Fitting a minibinder to an AraC family regulator

Oily side chains gain from being buried together, while charged ones pay for leaving water unless they find a partner. This site, on an AraC family transcriptional regulator from Paraburkholderia phenoliruptrix, confronts a binder with both kinds: its helices carry leucines and phenylalanines, with arginines and loops close by.

The target sequence: MTLHQAFWHGGAPFGCALAQQIFAVPEYHWTLSEVAQAVGTDTGTLQMRLFREAYSFASSLKRCRMLRLFLSALSEDIPPPDLSPSVRNPHRLDSMFKAAFQTRLTIIEQCRLPTLTERSMKRTGNEFQMRNAPDVVSIKSR

The starting binder, 91 residues long: MSEEEKKEMAEILKRFIISSELLKLLVKQLAEQPGYTKEEIEEVIKVGRNFLEKIASFEKDFPDLPPHVYRVVRKYASNIEKLVKELEDLL

Modelled complex:
Amino acid sequence: MTLHQAFWHGGAPFGCALAQQIFAVPEYHWTLSEVAQAVGTDTGTLQMRLFREAYSFASSLKRCRMLRLFLSALSEDIPPPDLSPSVRNPHRLDSMFKAAFQTRLTIIEQCRLPTLTERSMKRTGNEFQMRNAPDVVSIKSR
Amino acid sequence: MSEEEKKEMAEILKRFIISSELLKLLVKQLAEQPGYTKEEIEEVIKVGRNFLEKIASFEKDFPDLPPHVYRVVRKYASNIEKLVKELEDLL
Repeated sequence: MTLHQAFWHGGAPFGCALAQQIFAVPEYHWTLSEVAQAVGTDTGTLQMRLFREAYSFASSLKRCRMLRLFLSALSEDIPPPDLSPSVRNPHRLDSMFKAAFQTRLTIIEQCRLPTLTERSMKRTGNEFQMRNAPDVVSIKSR
Repeated sequence: MSEEEKKEMAEILKRFIISSELLKLLVKQLAEQPGYTKEEIEEVIKVGRNFLEKIASFEKDFPDLPPHVYRVVRKYASNIEKLVKELEDLL
């Protein structure tokens, strides 16, 4: 279901449909203006609809991004989102992540379990060295 | 078992323990906060099941585990199974 269909014809709260789309593509530069354009309305109408649903766009965007980061840190099968430079700032990410989950993203990434095929071919020590490499390489490979 | 294999086994076991505790933290957050979608919860379930597969692979790769290590591995596998069940109850 598209965001346009969810806004005008959906049976469920629009905030749920929006959260689902944000979670699927958390790296996208989500703004209320762009969402309003996608559903064919103005930002005021969109904001009123979200207000009636008790939906916080900023809160939901942060939640979806932090959950995706958490899951990608726990599992090599989930690619980390390629977030914008302002979100990727290490101090800002660490602060936001610690506020949400009371742990550090860097600690989680250090503890990631290897894949079955990677475990049979590579030692755990090599993965520690790969932690110091840019995450772009890991994202690009899967 | 060689000393190199013991070191590798110990390192992987440490990662199991920490990852299990982190998954427990995440499950608690999902259970305590409203607004997570079914799709979000299902994705967390997939991660939990992937951990169980990695534990099974670990037991296969190290078939002669000392009894005290085996008990730790089984304890964390049981903990992860319980966490997955808690998530399924949220659906």

All structures and binding outcomes here are computational predictions, not measured results. Mutations are always in the binder, and each candidate is built on and compared with the baseline, the best design so far.

What does L30→E do? L30, in the binder's first helix, has no steady contact with the target.

Result: The calculation strongly disfavors it and gives no reliable pose. Lost contacts cannot explain this; perhaps the charge disturbs the binder's own packing.

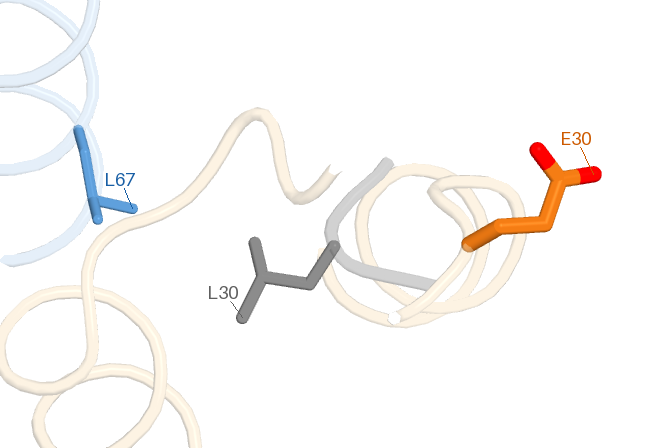
L30→E overlaid on the earlier pose near target L67, with the old side chain gray, the new one orange and target residues blue. Each close-up shows one of several predicted models, with close polar atoms joined by dashes; the text follows the consensus of the predictions, so the two can differ.

How about E39→S + V44→F? Both sit in the second helix, where E39 rests on target Q20 and V44 on target L71.

Result: This candidate comes out behind in the prediction, with its placement uncertain. A ring may crowd the valine's space, but the serine could also be responsible.

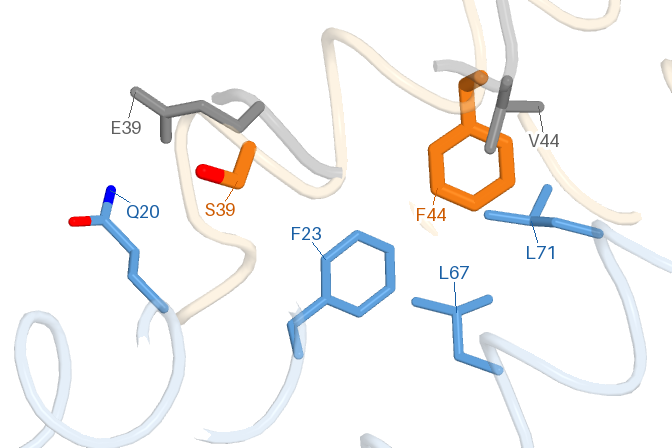
E39→S + V44→F with target Q20, F23, L67 and L71.

What happens with E40→R + K54→P, also in the second helix? E40 lies against target F23 and L67 and forms a salt bridge with R63. K54 packs against target L113 and P114 and hydrogen-bonds to their backbone.

Result: A much weaker binder is expected, and no dependable pose emerges. Arginine would face a like charge, and proline tends to break helices.

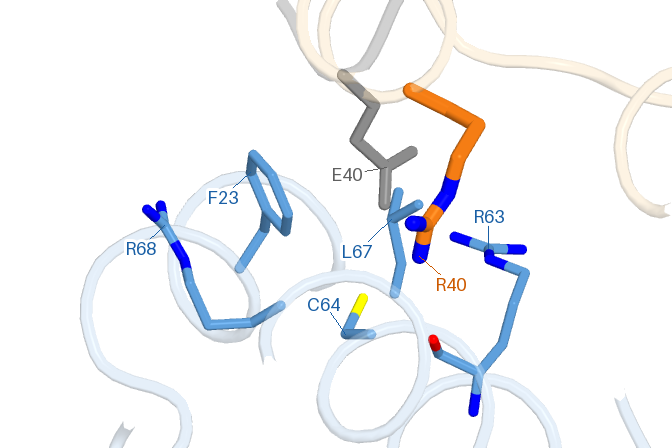
E40→R overlaid on the earlier pose, with target F23, R63 and L67.

Does Y36→F matter? Y36, in the loop between those helices, leans on target R63 and L67.

Result: The prediction is essentially unchanged. The pose shifts, but phenylalanine keeps both partners, suggesting the hydroxyl is dispensable.

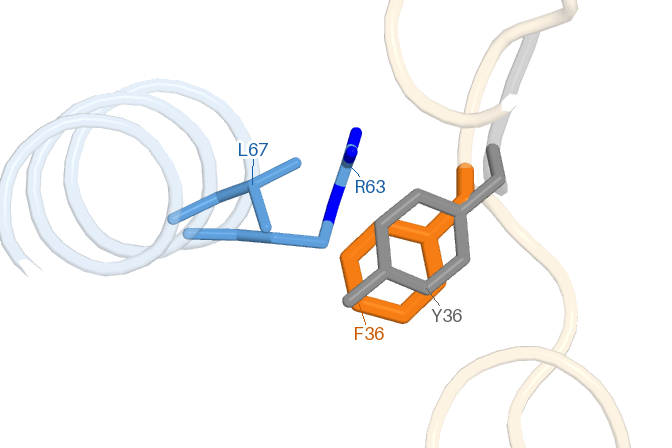
Y36→F with target R63 and L67.

Where does F16→A + E43→F land? F16, in the first helix, contacts target L113, while E43, in the second, meets target F23, L71 and I78.

Result: It comes out about level in the prediction. In a shifted pose, A16 only grazes L113, F43 keeps the glutamate's partners, and binder T37 reaches target C16. A loss and a gain may be cancelling.

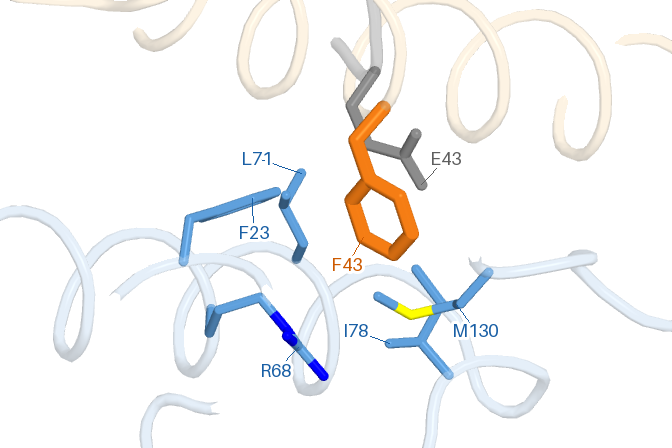
E43→F with target F23, L71 and I78.

What does K54→P do alone, replacing the lysine that holds target L113 and P114?

Result: It is disfavored by the calculation, which cannot place it reliably. Proline lacks lysine's reach and probably distorts the helix. The earlier pair fell further, so E40→R likely added its own penalty.

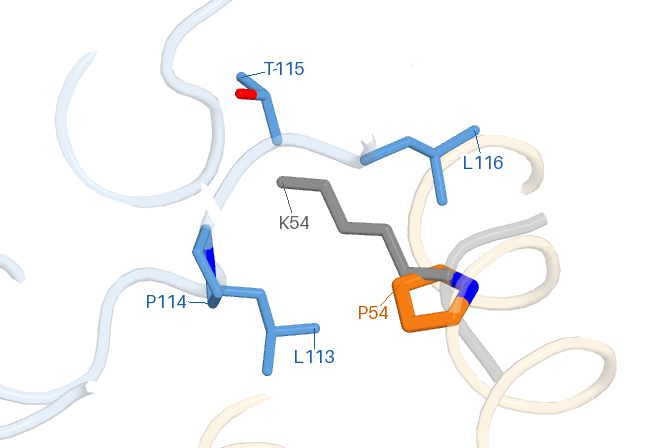
K54→P overlaid on the earlier pose, with target L113, P114, T115 and L116.

How does I18→V + L26→H fare? Along the first helix, I18 touches target C111, and L26 nestles among target L67, F70 and F101.

Result: Predicted binding weakens, and the pose is unresolved. Polar histidine seems ill suited to that oily patch, though the shorter valine may contribute.

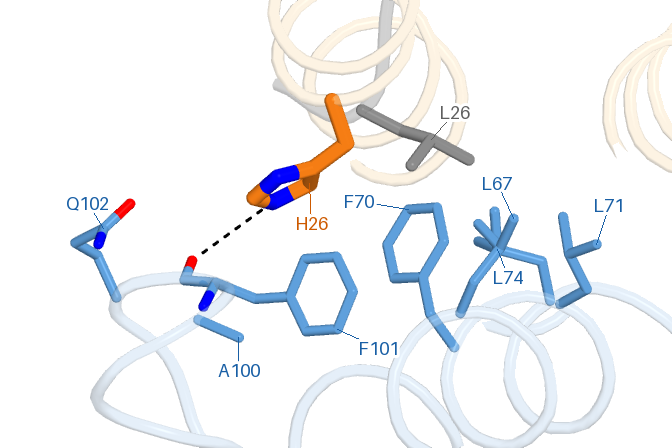
L26→H with target L67, F70, L71 and F101.

What about E39→D + E43→A? These glutamates contact target Q20 and the target's F23, L71 and I78 cluster, respectively.

Result: The pair is strongly favored by the calculation and becomes the baseline. The binder shifts, leaving D39 brushing Q20 and F23, and A43 against F23. Taking a charge off a hydrophobic surface plausibly helps, as may the shorter side chains, but neither mutation is tested alone.

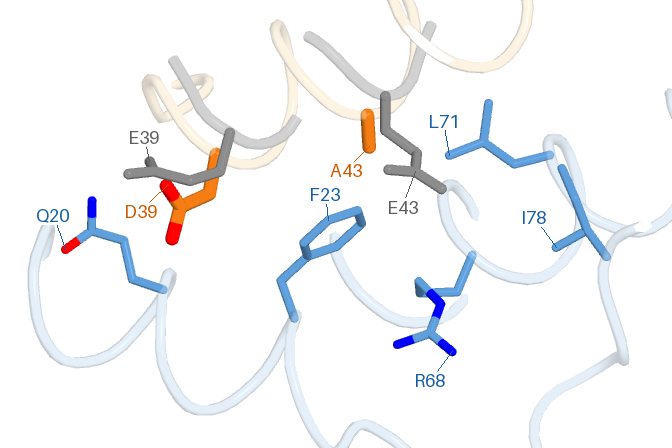
E39→D + E43→A with target Q20, F23, L71 and I78.

What follows from R15→M + K54→N? In this baseline both residues touch target L113. R15, in the first helix, also hydrogen-bonds to the backbone of target R112, and K54 pairs with target D77.

Result: The candidate falls far behind in the prediction. M15 keeps only the L113 contact, N54 has no steady partner, and binder D61 leaves target R119. Losing both long, positive side chains probably loosens this end of the interface.

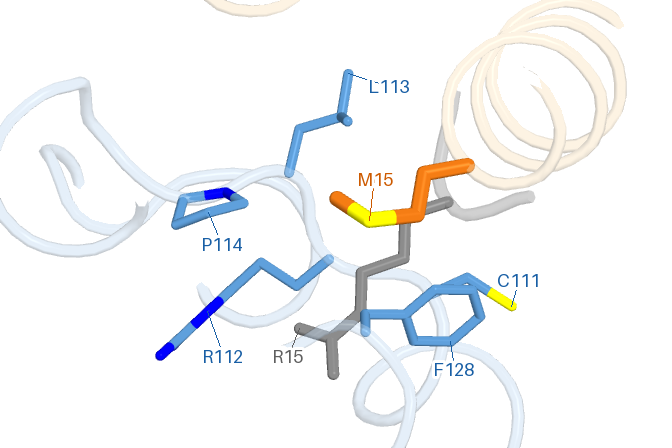
R15→M with target C111, R112, L113 and P114.

And D39→E + K54→N? D39 skims target Q20 and F23, while K54 holds target D77 and L113.

Result: This is expected to be a weaker binder. E39 settles on Q20, but N54 scarcely reaches L113 and L116. Binder R15 loses its bond to target R112, and D61 again leaves target R119. Asparagine may be too short here, though its effect is not isolated.

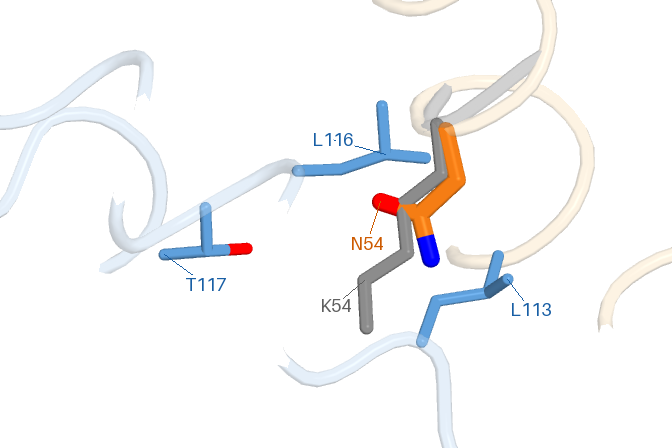
K54→N, with the old binder overlaid on the new pose, beside target L113, L116 and T117.

What does L22→F bring? L22, midway along the first helix, sits among target F70, L74 and I108.

Result: It comes out ahead in the prediction and is carried forward. F22 keeps F70 and I108, gives up L74, and adds T103 and I107. Binder L25 gains target F70, and Q29 bonds to the backbone of target A100. The ring appears to fill this hydrophobic pocket better.

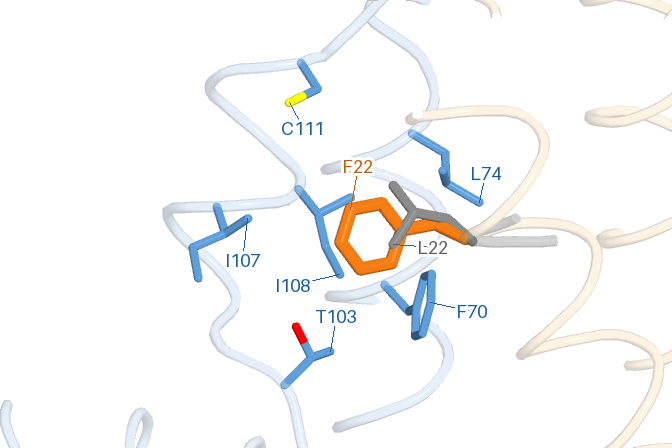
L22→F with target F70, L74, T103, I107 and I108.

How is A43→R received? A43 rests on target F23.

Result: The calculation disfavors it. Arginine adds contact with target L71 but approaches target R68, and repulsion probably outweighs the extra packing.

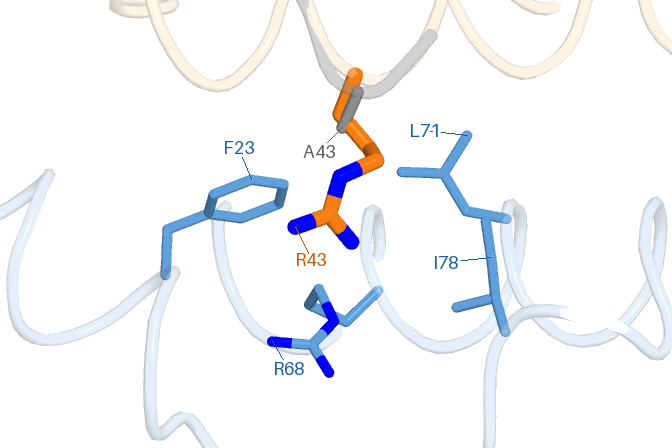
A43→R with target F23, R68 and L71.

What comes of E40→Y + F58→V? E40 still bridges to target R63 while lying on F23 and L67. F58, further along the second helix, hardly touches target L116.

Result: A stronger binder is expected, and this becomes the baseline. Y40 gives up the salt bridge and spans target F23, L67 and L71, while V58 merely grazes target R119. Binder F22 trades target I107 for L74 and C111, L25 gains target F101, and L26 loses target L67 and F101. An aromatic ring on an oily patch is the likelier explanation, but F58→V may share the credit.

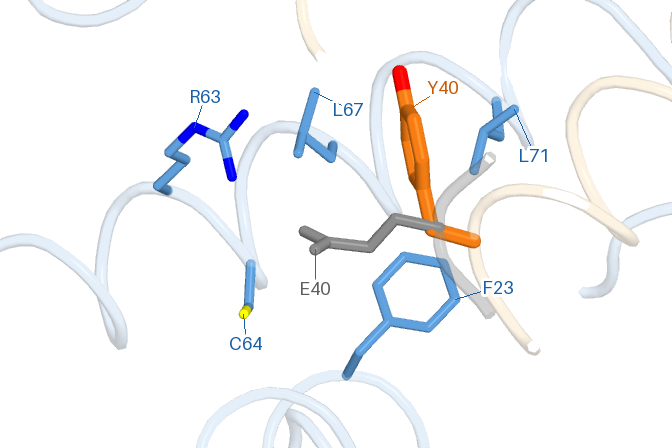
E40→Y with target F23, R63, L67 and L71.

What is the effect of I18→F + Y40→W? I18 contacts target C111, and Y40 covers target F23, L67 and L71.

Result: The prediction puts it far behind. F18 stays on C111, while W40 keeps F23 but swaps both leucines for C64. Binder F22 also slips off target L74, and L25 off target F101. Either larger ring may be too bulky to seat well.

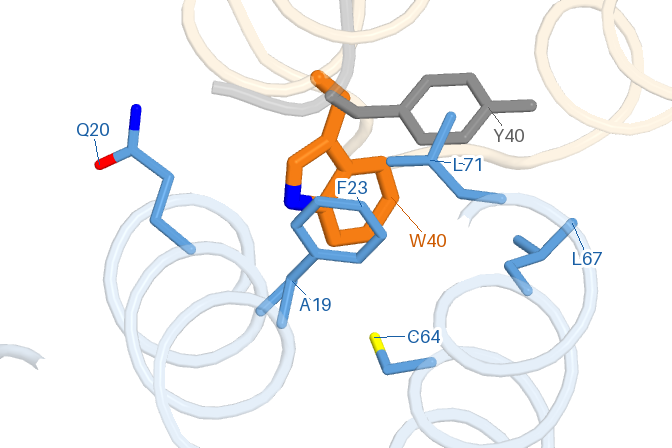
Y40→W with target F23, C64, L67 and L71.

How does F22→L + A43→E compare? F22 now touches target F70, L74, T103, I108 and C111, and A43 sits on target L71.

Result: It is heavily disfavored by the calculation. The pose shifts, L22 misses T103 and C111, and E43 lies against L71. Binder L26 loses target L71, and V47 loses target S75 and I78. A less filled pocket and a charge on an oily surface probably both cost something.

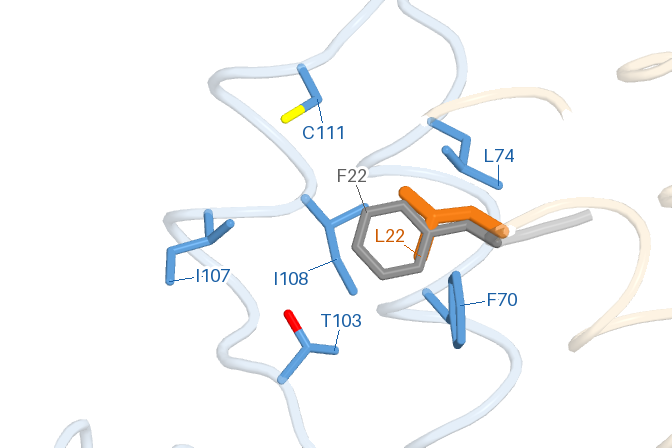
F22→L with target F70, L74, T103, I108 and C111.

What about Q33→R + D39→E? Q33, in the connecting loop, lightly brushes target R63, and D39 lies on target F23.

Result: Expected binding is much weaker. R33 reaches target Y55 and the backbone of target A54, and E39 touches target F23 and A24. However, binder K46 loses target I78, and N50 loses its hydrogen bond to target E76. The new contacts may pull the second helix out of position.

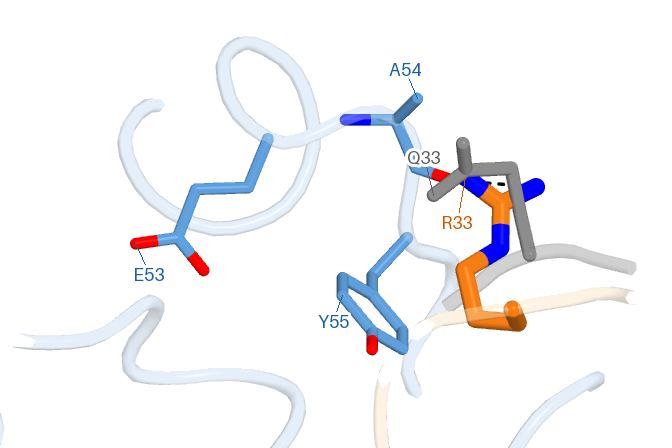
Q33→R with target E53, A54 and Y55.

What does L26→M + P34→M do? L26 packs against target F70 and L71, and the loop residue P34 against target Y55.

Result: It trails the baseline badly in the prediction, with no trustworthy pose. Methionine is more flexible than either residue and might loosen the packing or the loop, but the cause is unresolved.

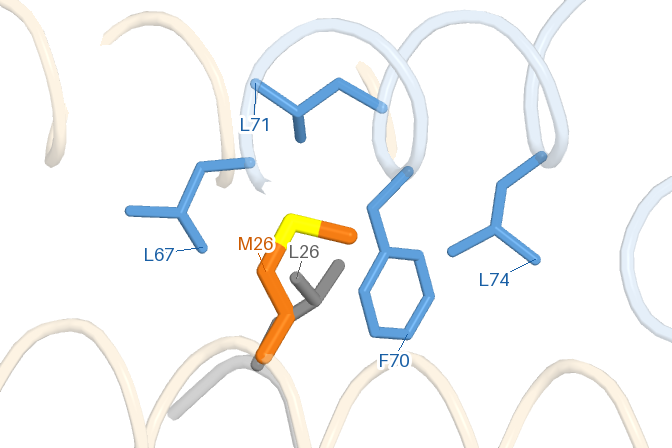
L26→M with target L67, F70, L71 and L74.

The best design overall carries L22→F + E39→D + E40→Y + E43→A + F58→V. The calculation favors it strongly over the start and models its interface with confidence.

Its sequence: MSEEEKKEMAEILKRFIISSEFLKLLVKQLAEQPGYTKDYIEAVIKVGRNFLEKIASVEKDFPDLPPHVYRVVRKYASNIEKLVKELEDLL

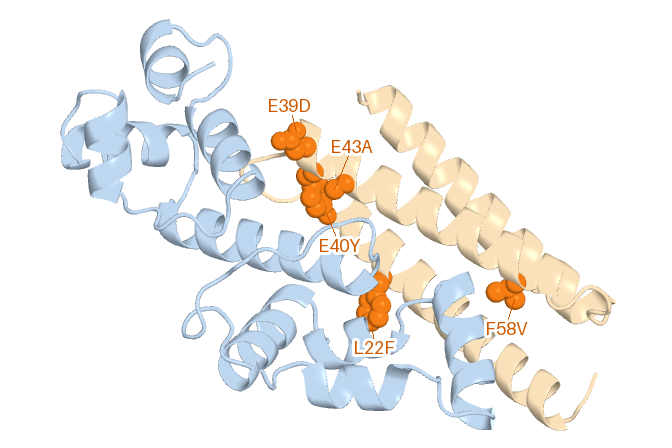
The final complex, with the target pale blue, the binder pale orange and side chains that differ from the start as orange spheres.

For this target, the predictions favor a hydrophobic center with long polar side chains at its edge. The best-supported choice is phenylalanine at binder position 22, filling the pocket around target F70, L74 and I108, with L25 and L26 packing nearby. Facing target F23, L67 and L71, they favor tyrosine at 40 and alanine at 43, with a short aspartate at 39, although these gains all come from paired mutations.

At the edge, the favored design keeps R15 and K54, which hydrogen-bond to the backbone of the target's 110–113 stretch. K54 also pairs with target E76, while binder E8 and D61 pair with target R123 and R119.

The predictions argue against glutamate at 30, arginine at 43 and proline at 54. Less certainly, since they appear only in pairs, they discourage arginine or tryptophan at 40, glutamate at 43, asparagine at 54, and histidine or methionine at 26.